Shaping a Minibinder Against a Rieske Iron-Sulfur Protein

The starting design is a 73-residue minibinder whose four helices sit against a mostly loop-built surface of the Rieske (2Fe-2S) protein from an Omnitrophica bacterium. All structures and changes in binding described here are computed predictions, not laboratory observations.

Target sequence: MPEYIPVFDVQDLPEEGLKALEVNGRAILIGRVNHQLVAFLDRCPHAAKPLKIGKLRGTELKCAWHGWTFDVLTGKSVPDHPAFRLTQYPVKIEGSKVLIIPPEPPQTSSL

Starting design: LSARLRRLMRRFGRMFVRKYRKIRSRVRGKSPEEIDDMIFEEMSEEEKEEMRRENAGPALYFFVERVRKNGLQ

In silico complex, binder last:
């Protein structure tokens, strides 16, 4: 079964907004948006550019490059083009900790 | 095709065609993402900012998909 891992104390999580962190070699944006926990890959699915430098307005994260915007609750672009979705991760609060099911490690050999 | 995406195509479509005509001799063998970027880079800074303001990236990508399939119609 997939396993949640702790990533923050809840006290370090902003009431609204995103934080960048690295988990298993992947850049992740995690935070609270519209009173909901979100976690997703810090990569624009269109051009692979970092999303962390984009602008978040409400639930919509605007990529700084080619005029793509994504709803961080649903992972869909706005307006939606089905070819591109955010890569989202399960996230929850348990006790004083924020937990995610982390991305899979890179396919590079760890044997 | 969503109503918002159709409105963006109407608003930006003539500009997309103008930019595409400038680069189409160089699109053989290019991916949709490469062609999308080539068109975007032909835009003035003002045109780029309008694209960002209007969230028009999906419309440009849709345009690229159509011209690769059908050519300019």
């Amino acid at each position: 079964m997939p396993e949640y891992i702790p990533v923050f104390d809840v006290q370090d999580l902003p009431e609204e907004g995103l934080k960048a962190l690295e988990v298993n070699g992947r850049a992740i944006l995690i935070g609270r948006v519209n009173h909901q926990l979100v976690a997703f890959l810090d990569r624009c699915p269109h051009a692979a550019k970092p999303l962390k430098i984009g602008k978040l307005r409400g639930t919509e994260l605007k990529c700084a490059w080619h005029g793509w915007t994504f709803d961080v609750l649903t992972g869909k672009s706005v307006p939606d083009h089905p070819a591109f979705r955010l890569t989202q991760y399960p996230v929850k609060i348990e006790g004083s900790k924020v937990l995610i099911i982390p991305p899979e490690p890179p396919q590079t050999s760890s044997l | 095709l969503s109503a918002r995406l159709r409105r963006l195509m109407r608003r930006f479509g003539r500009m997309f065609v103008r930019k595409y005509r400038k680069i189409r001799s160089r699109v053989r063998g290019k991916s949709p993402e490469e062609i999308d970027d080539m068109i975007f880079e032909e835009m003035s800074e003002e045109e780029k900012e309008e694209m960002r303001r209007e969230n028009a990236g999906p419309a440009l990508y849709f345009f690229v998909e159509r011209v690769r399939k059908n050519g300019l119609q």

At the start of helix 4, binder Ala56 and Gly57 hydrogen-bond with target Gly67, backbone to backbone. Further along, Pro58 rests on target Trp68 and Pro79, Tyr61 lies against target Trp68, His81 and Phe84, and Glu65 hydrogen-bonds to His81. In the preceding loop, binder Asn55 hydrogen-bonds to the target's strand residues Lys62 and Thr69, while Arg52 of helix 3 bonds to target Lys62 and Trp65. From helix 2, Asp36 bonds to target His46, Asp37 bonds to target His66, and Phe40 covers Trp65 and His66. Helix 1 lays Arg4 and Leu8 against target Pro79.

Trial 1 combines Arg4→Glu, Phe16→Leu, Phe62→His and Arg68→Lys, and comes out far behind in the prediction. Of the original residues, Arg4 leans on target Pro79, Phe62 grazes target His81, and the others make no lasting contact. The variant cannot be placed reliably on the target, and no single mutation can be blamed.

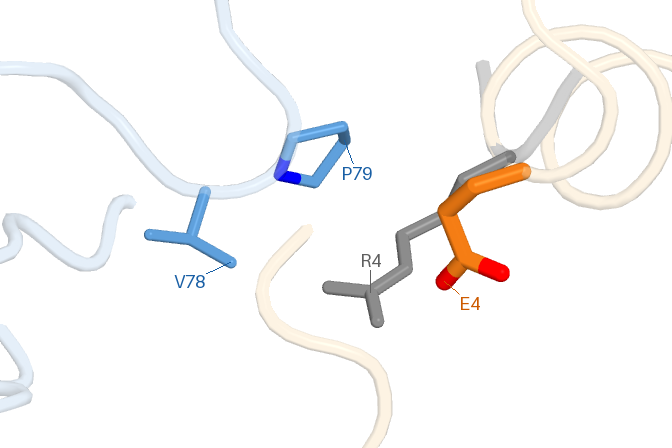
Arg4→Glu overlaid on the earlier pose near target Val78 and Pro79, with the old side chain gray, the new one orange and target residues blue. Dashes in these pictures mark polar contacts in a single prediction; the text counts only contacts that most of the models share.

Trial 2 makes Leu8→Glu, Glu33→Ala, Met51→Leu and Asn55→Asp, and underperforms badly in silico, with no dependable binding pose. Glu8 puts a charge where leucine met target Pro79, and Asp55 lacks the donor group that asparagine offered near target Lys62 and Thr69. Either could be costly, though neither is tested alone. The starting sequence remains the working design.

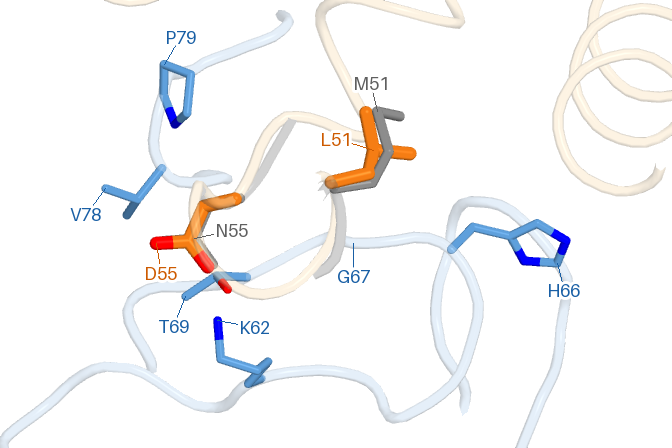
Asn55→Asp and Met51→Leu overlaid on the earlier pose, near target Lys62, His66, Gly67 and Thr69.

In trial 3, Glu33→Lys makes the modelled interaction much stronger. The glutamate in helix 2 only brushes target His46 and Phe84, whereas lysine lies along His46 and hydrogen-bonds to its backbone. Lysine can donate to a backbone carbonyl as glutamate cannot, which probably outweighs the loss of the bond from binder Asp37 to target His66. This variant becomes the working design.

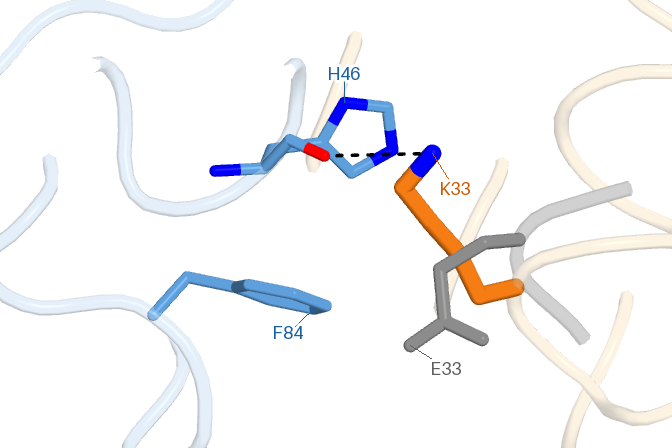
Glu33→Lys beside target His46 and Phe84.

Trial 4, Glu65→Arg, is predicted to be strongly deleterious. The glutamate in helix 4 hydrogen-bonds to target His81, and with arginine no trustworthy complex emerges. The histidine may need an acceptor here, a role that arginine's positively charged group cannot fill.

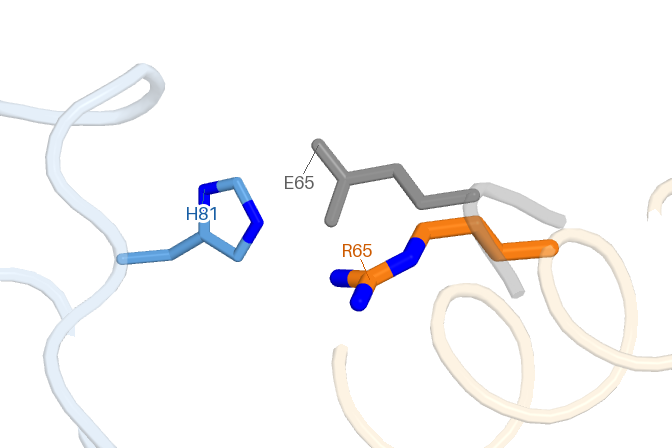
Glu65→Arg beside target His81.

Trial 5 tests Lys33→Tyr, which underperforms the working design in silico. Tyrosine only skims target His46, giving up both the close packing and the backbone hydrogen bond. Its rigid ring seems unable to follow the path of the flexible lysine, which stays.

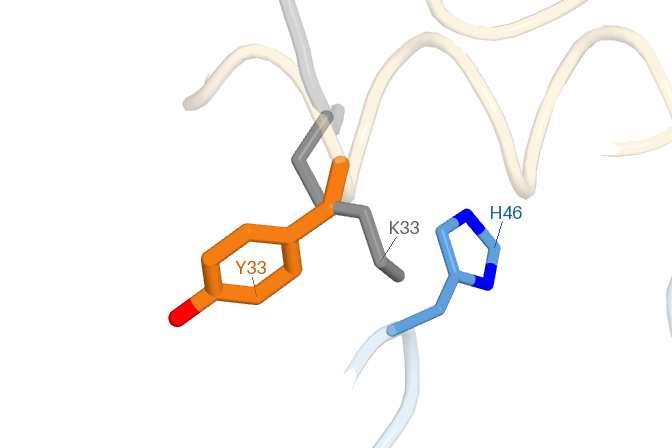
Lys33→Tyr next to target His46.

With Pro58→Leu in trial 6, the modelled interaction gets much weaker. Proline nestles against target Trp68 and Pro79, but the leucine variant has no well-defined position on the target. Hydrophobicity alone appears insufficient: proline's compact ring may both fit this surface and steady the first turn of helix 4.

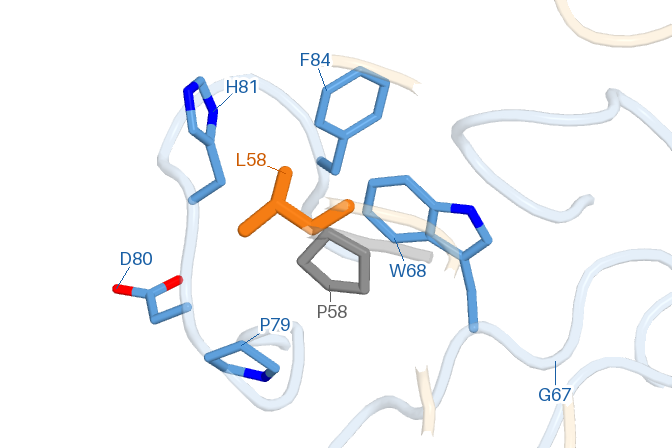
Pro58→Leu among target Gly67, Trp68, Pro79 and His81.

Trial 7, Met51→Ile, comes out ahead in the prediction. Methionine in helix 3 makes glancing contact with target Gly67, and isoleucine is similarly light against Gly67 and His66. So small a difference in contacts does not explain the gain. Ile51 joins Lys33 in the working design.

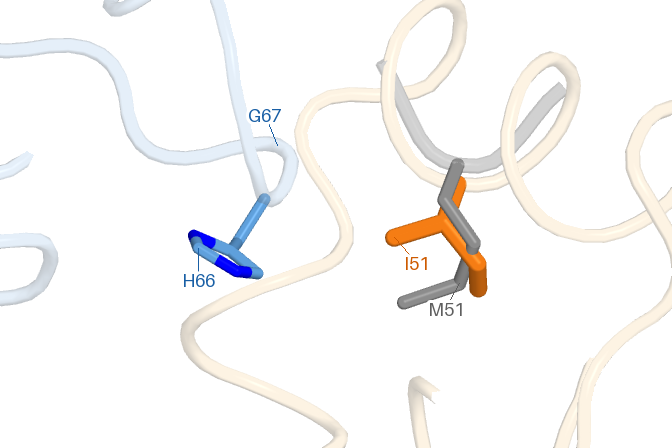
Met51→Ile near target His66 and Gly67.

Trial 8 introduces Arg52→Gln and falls behind in the prediction. The backbone hydrogen bond to target Lys62 survives, but arginine's bonds to the backbone of target Ala64 and Trp65 give way to bonds with that of Cys63 and Gly67. Packing against Trp65 also disappears, suggesting that the longer arginine supplies something the new hydrogen bonds cannot replace.

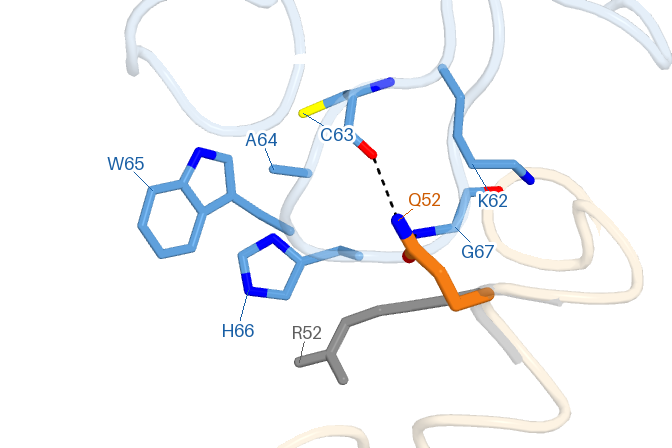
Arg52→Gln along the target segment from Lys62 to Gly67.

In trial 9, Asn55→Val underperforms by a wide margin in silico. Valine touches target Lys62, Trp68 and Thr69, but its side chain cannot make asparagine's hydrogen bonds to Lys62 and Thr69. Binder Ala56 also loses its bond to target Gly67, and Arg4 and Leu8 leave target Pro79. Asn55 therefore seems to help position the whole binder.

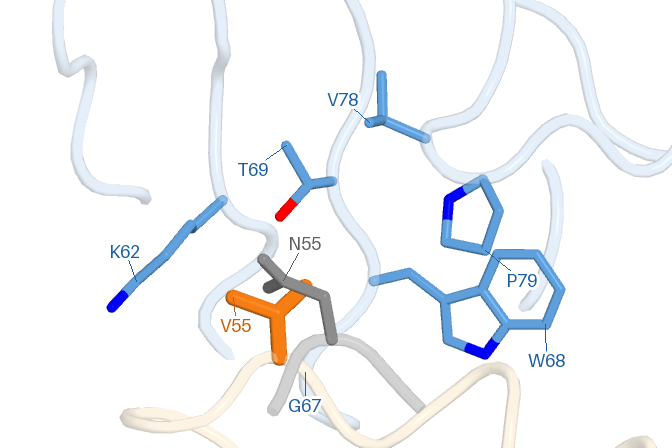
Asn55→Val with target Lys62, Gly67, Trp68 and Thr69.

Trial 10, Gly57→Val, greatly weakens the modelled interaction. Valine presses on target His66 and Trp68, and glycine's backbone bond with target Gly67 is gone. Binder Asp37, Phe40 and Arg52 pick up contacts, but Lys33 loses its bond to target His46, and Arg4 and Leu8 come off target Pro79. A side chain here probably obstructs the close approach of the backbones and shifts the binder.

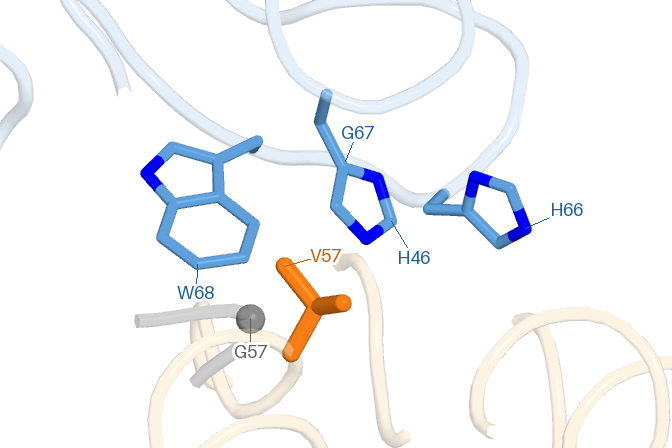
Gly57→Val with target His46, His66, Gly67 and Trp68.

Trial 11 makes Asn55→Tyr, which lands far behind in the prediction. Tyrosine lies against target Lys62 without bonding to it or to Thr69. Although binder Glu65 gains packing on target His81, Leu8 parts from target Pro79, and Arg52 and Ala56 lose their bonds to target Ala64 and Gly67, respectively. Taken with valine, this suggests that the site needs asparagine's small size and polar geometry.

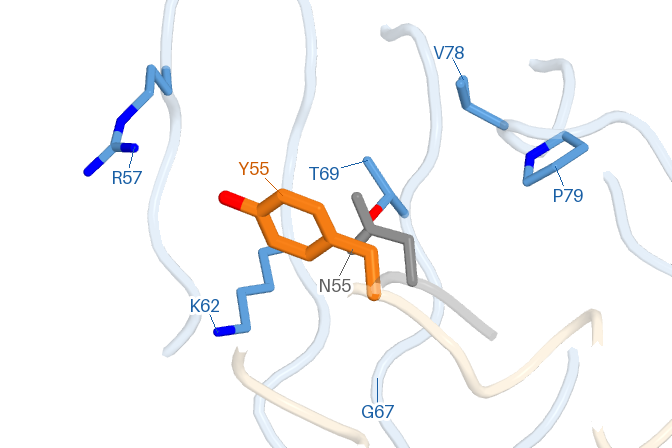
Asn55→Tyr with target Arg57, Lys62, Gly67 and Thr69.

Leu8→Val, in trial 12, is predicted to be highly deleterious. The shorter side chain no longer reaches target Pro79, and binder Arg4 loses that contact too. Binder Phe62 and Glu65 settle against target His81, while Asn55 loses its bond to target Thr69 and Tyr61 leaves target Ala83. Leucine's reach apparently helps seat helix 1, with consequences across the interface.

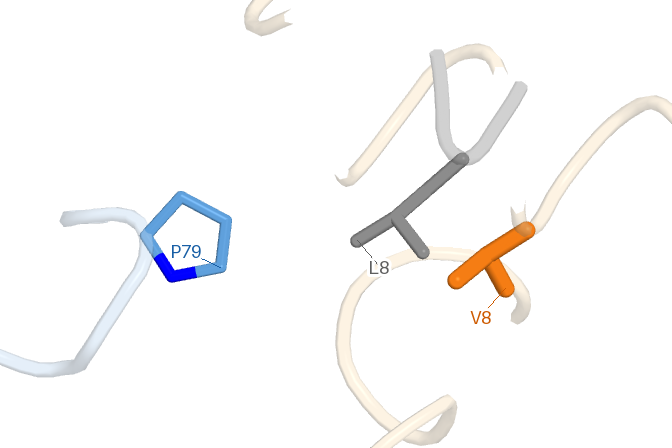
Leu8→Val opposite target Pro79.

Trial 13 combines Val17→Ile, Phe40→Tyr, Ile51→Leu and Pro58→Leu, and underperforms severely in silico, leaving the pose uncertain. Val17 has no regular target partner, Phe40 rests on target His66, and Ile51 is peripheral. Removing the proline from target Trp68 and Pro79 could suffice to explain the result, as trial 6 suggests, so little can be learned about the other mutations.

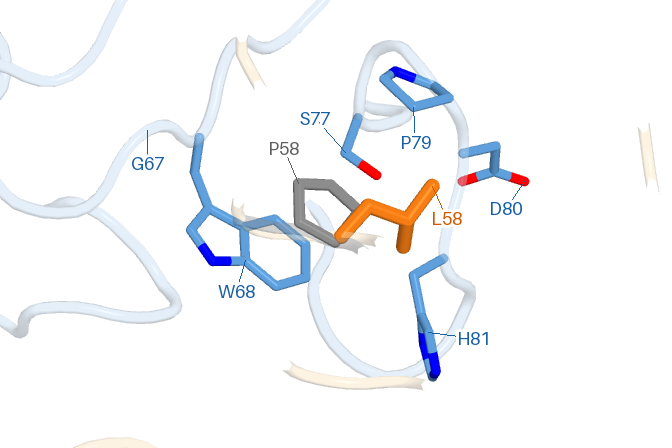
Pro58→Leu overlaid on the earlier pose, near target Gly67, Trp68, Pro79 and His81.

Trial 14 brings together Leu1→Ala, Lys33→Trp, Phe40→Asn and Tyr61→Gln, and the modelled interaction becomes far weaker. No reliable pose is found. Leu1 has no consistent contact, but the set removes the lysine at target His46, the ring on target His66, and the ring spanning target Trp68, His81, Ala83 and Phe84. Lost aromatic packing is a plausible contributor, though the effects cannot be separated.

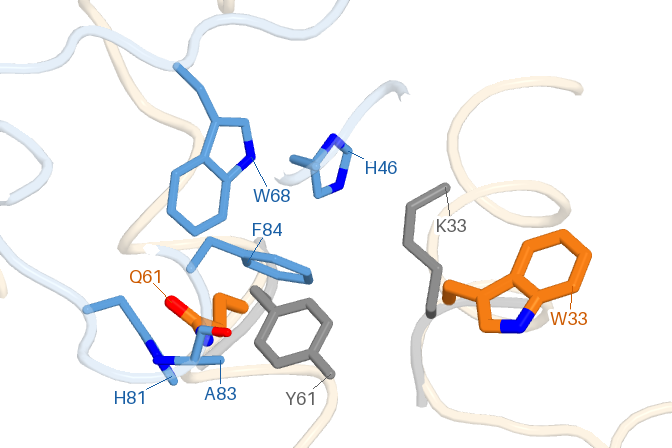
Tyr61→Gln and Lys33→Trp overlaid on the earlier pose, with target His46, Trp68, His81, Ala83 and Phe84.

In trial 15, Glu65→Lys comes out far behind in the prediction. Like arginine, lysine replaces the acidic partner of target His81 with a positively charged donor, and again the binder cannot be placed with confidence. Either the reversed charge or the missing acceptor could be responsible.

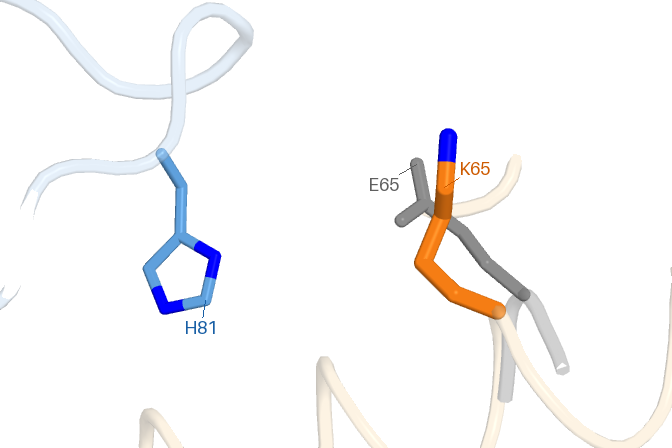
Glu65→Lys beside target His81.

Trial 16 makes Ser2→Asp, Lys33→Thr, Asp36→Ala and Phe40→Trp, a set predicted to be strongly deleterious. Binder position 2 remains at the fringe of target Pro79. Trp40 spreads over target Trp65 as well as His66, and binder Asp37 regains its bond to His66. However, neither Thr33 nor Ala36 hydrogen-bonds to target His46, a loss that may outweigh the added contacts.

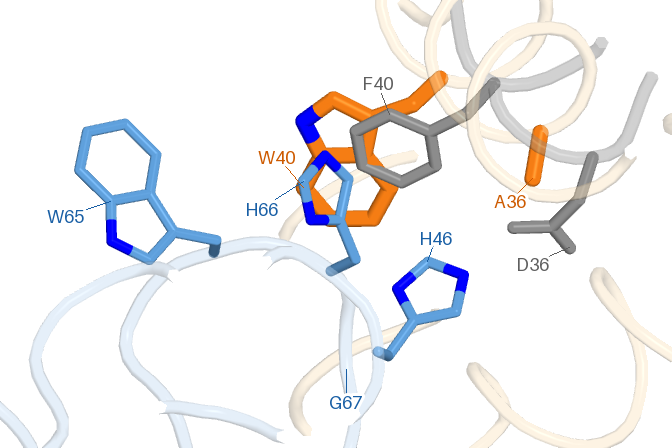
Phe40→Trp and Asp36→Ala with target His46, Trp65, His66 and Gly67.

Trial 17, Glu65→Leu, leaves the modelled interaction much weaker, with no convincing pose. Leucine is uncharged and its side chain cannot hydrogen-bond to target His81. Positive charge alone therefore cannot explain the results at this position, and the likelier common cause is loss of the carboxylate.

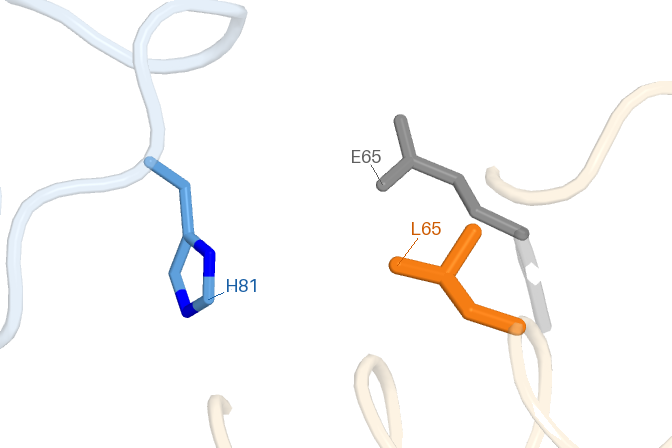
Glu65→Leu beside target His81.

Trial 18 combines Arg4→Ala, Arg24→Glu, Arg53→Gln and Phe62→His, and outperforms the working design in silico. Ala4 still sits on target Pro79, Glu24 has no persistent contact, and Gln53 and His62 only graze target Lys62 and His81, respectively, as their predecessors do. The contacts do not account for the gain. Reduced positive charge might contribute, but no single mutation can take the credit. All four are carried forward.

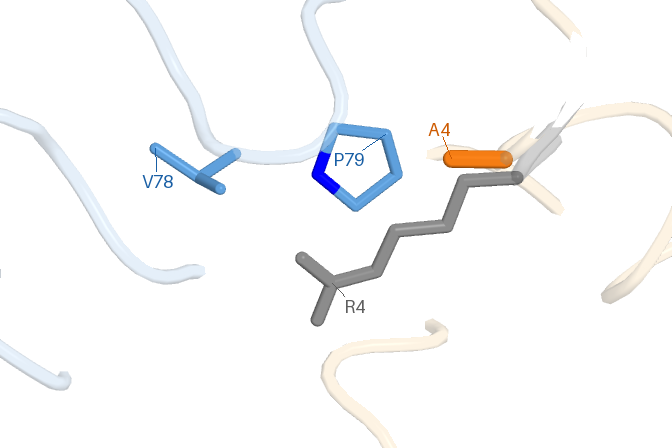
Arg4→Ala near target Val78 and Pro79.

The best design overall thus carries Arg4→Ala, Arg24→Glu, Glu33→Lys, Met51→Ile, Arg53→Gln and Phe62→His. It comes out far ahead of the start in the prediction, and its interface is modelled with confidence.

Final design: LSAALRRLMRRFGRMFVRKYRKIESRVRGKSPKEIDDMIFEEMSEEEKEEIRQENAGPALYHFVERVRKNGLQ

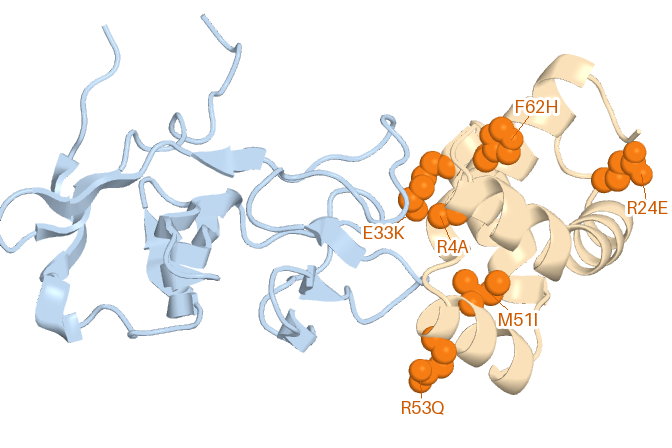
The whole final complex, with the target pale blue, the binder pale orange and the side chains that differ from the start as orange spheres.

Against this target, the predictions favor a binder that brings the backbone of Ala56 and Gly57 close to target Gly67, with no side chain at position 57. Beside this segment they favor a small amide, Asn55, for target Lys62 and Thr69, and a compact Pro58 against target Trp68 and Pro79. They also prefer an acidic Glu65 for target His81, a long Arg52 reaching the backbone of target Trp65, and a flexible donor, Lys33, for the backbone of target His46.

Around these anchors, binder Ala4, Leu5 and Leu8 give target Pro79 a nonpolar surface, with leucine's length preferred at position 8. The best design also keeps Asp36 bonded to target His46, aromatic Phe40 on target His66, and aromatic Tyr61 across target Trp68, His81, Ala83 and Phe84, although these three binder positions are only ever mutated in combinations.

The predictions argue against adding bulk at binder positions 57 and 58, shortening Leu8, putting a basic residue at position 65, or trading the hydrogen bonds of positions 33, 55 and 65 for hydrophobic or aromatic side chains. The predicted gains come from the margins of the interface, with its central contacts left in place.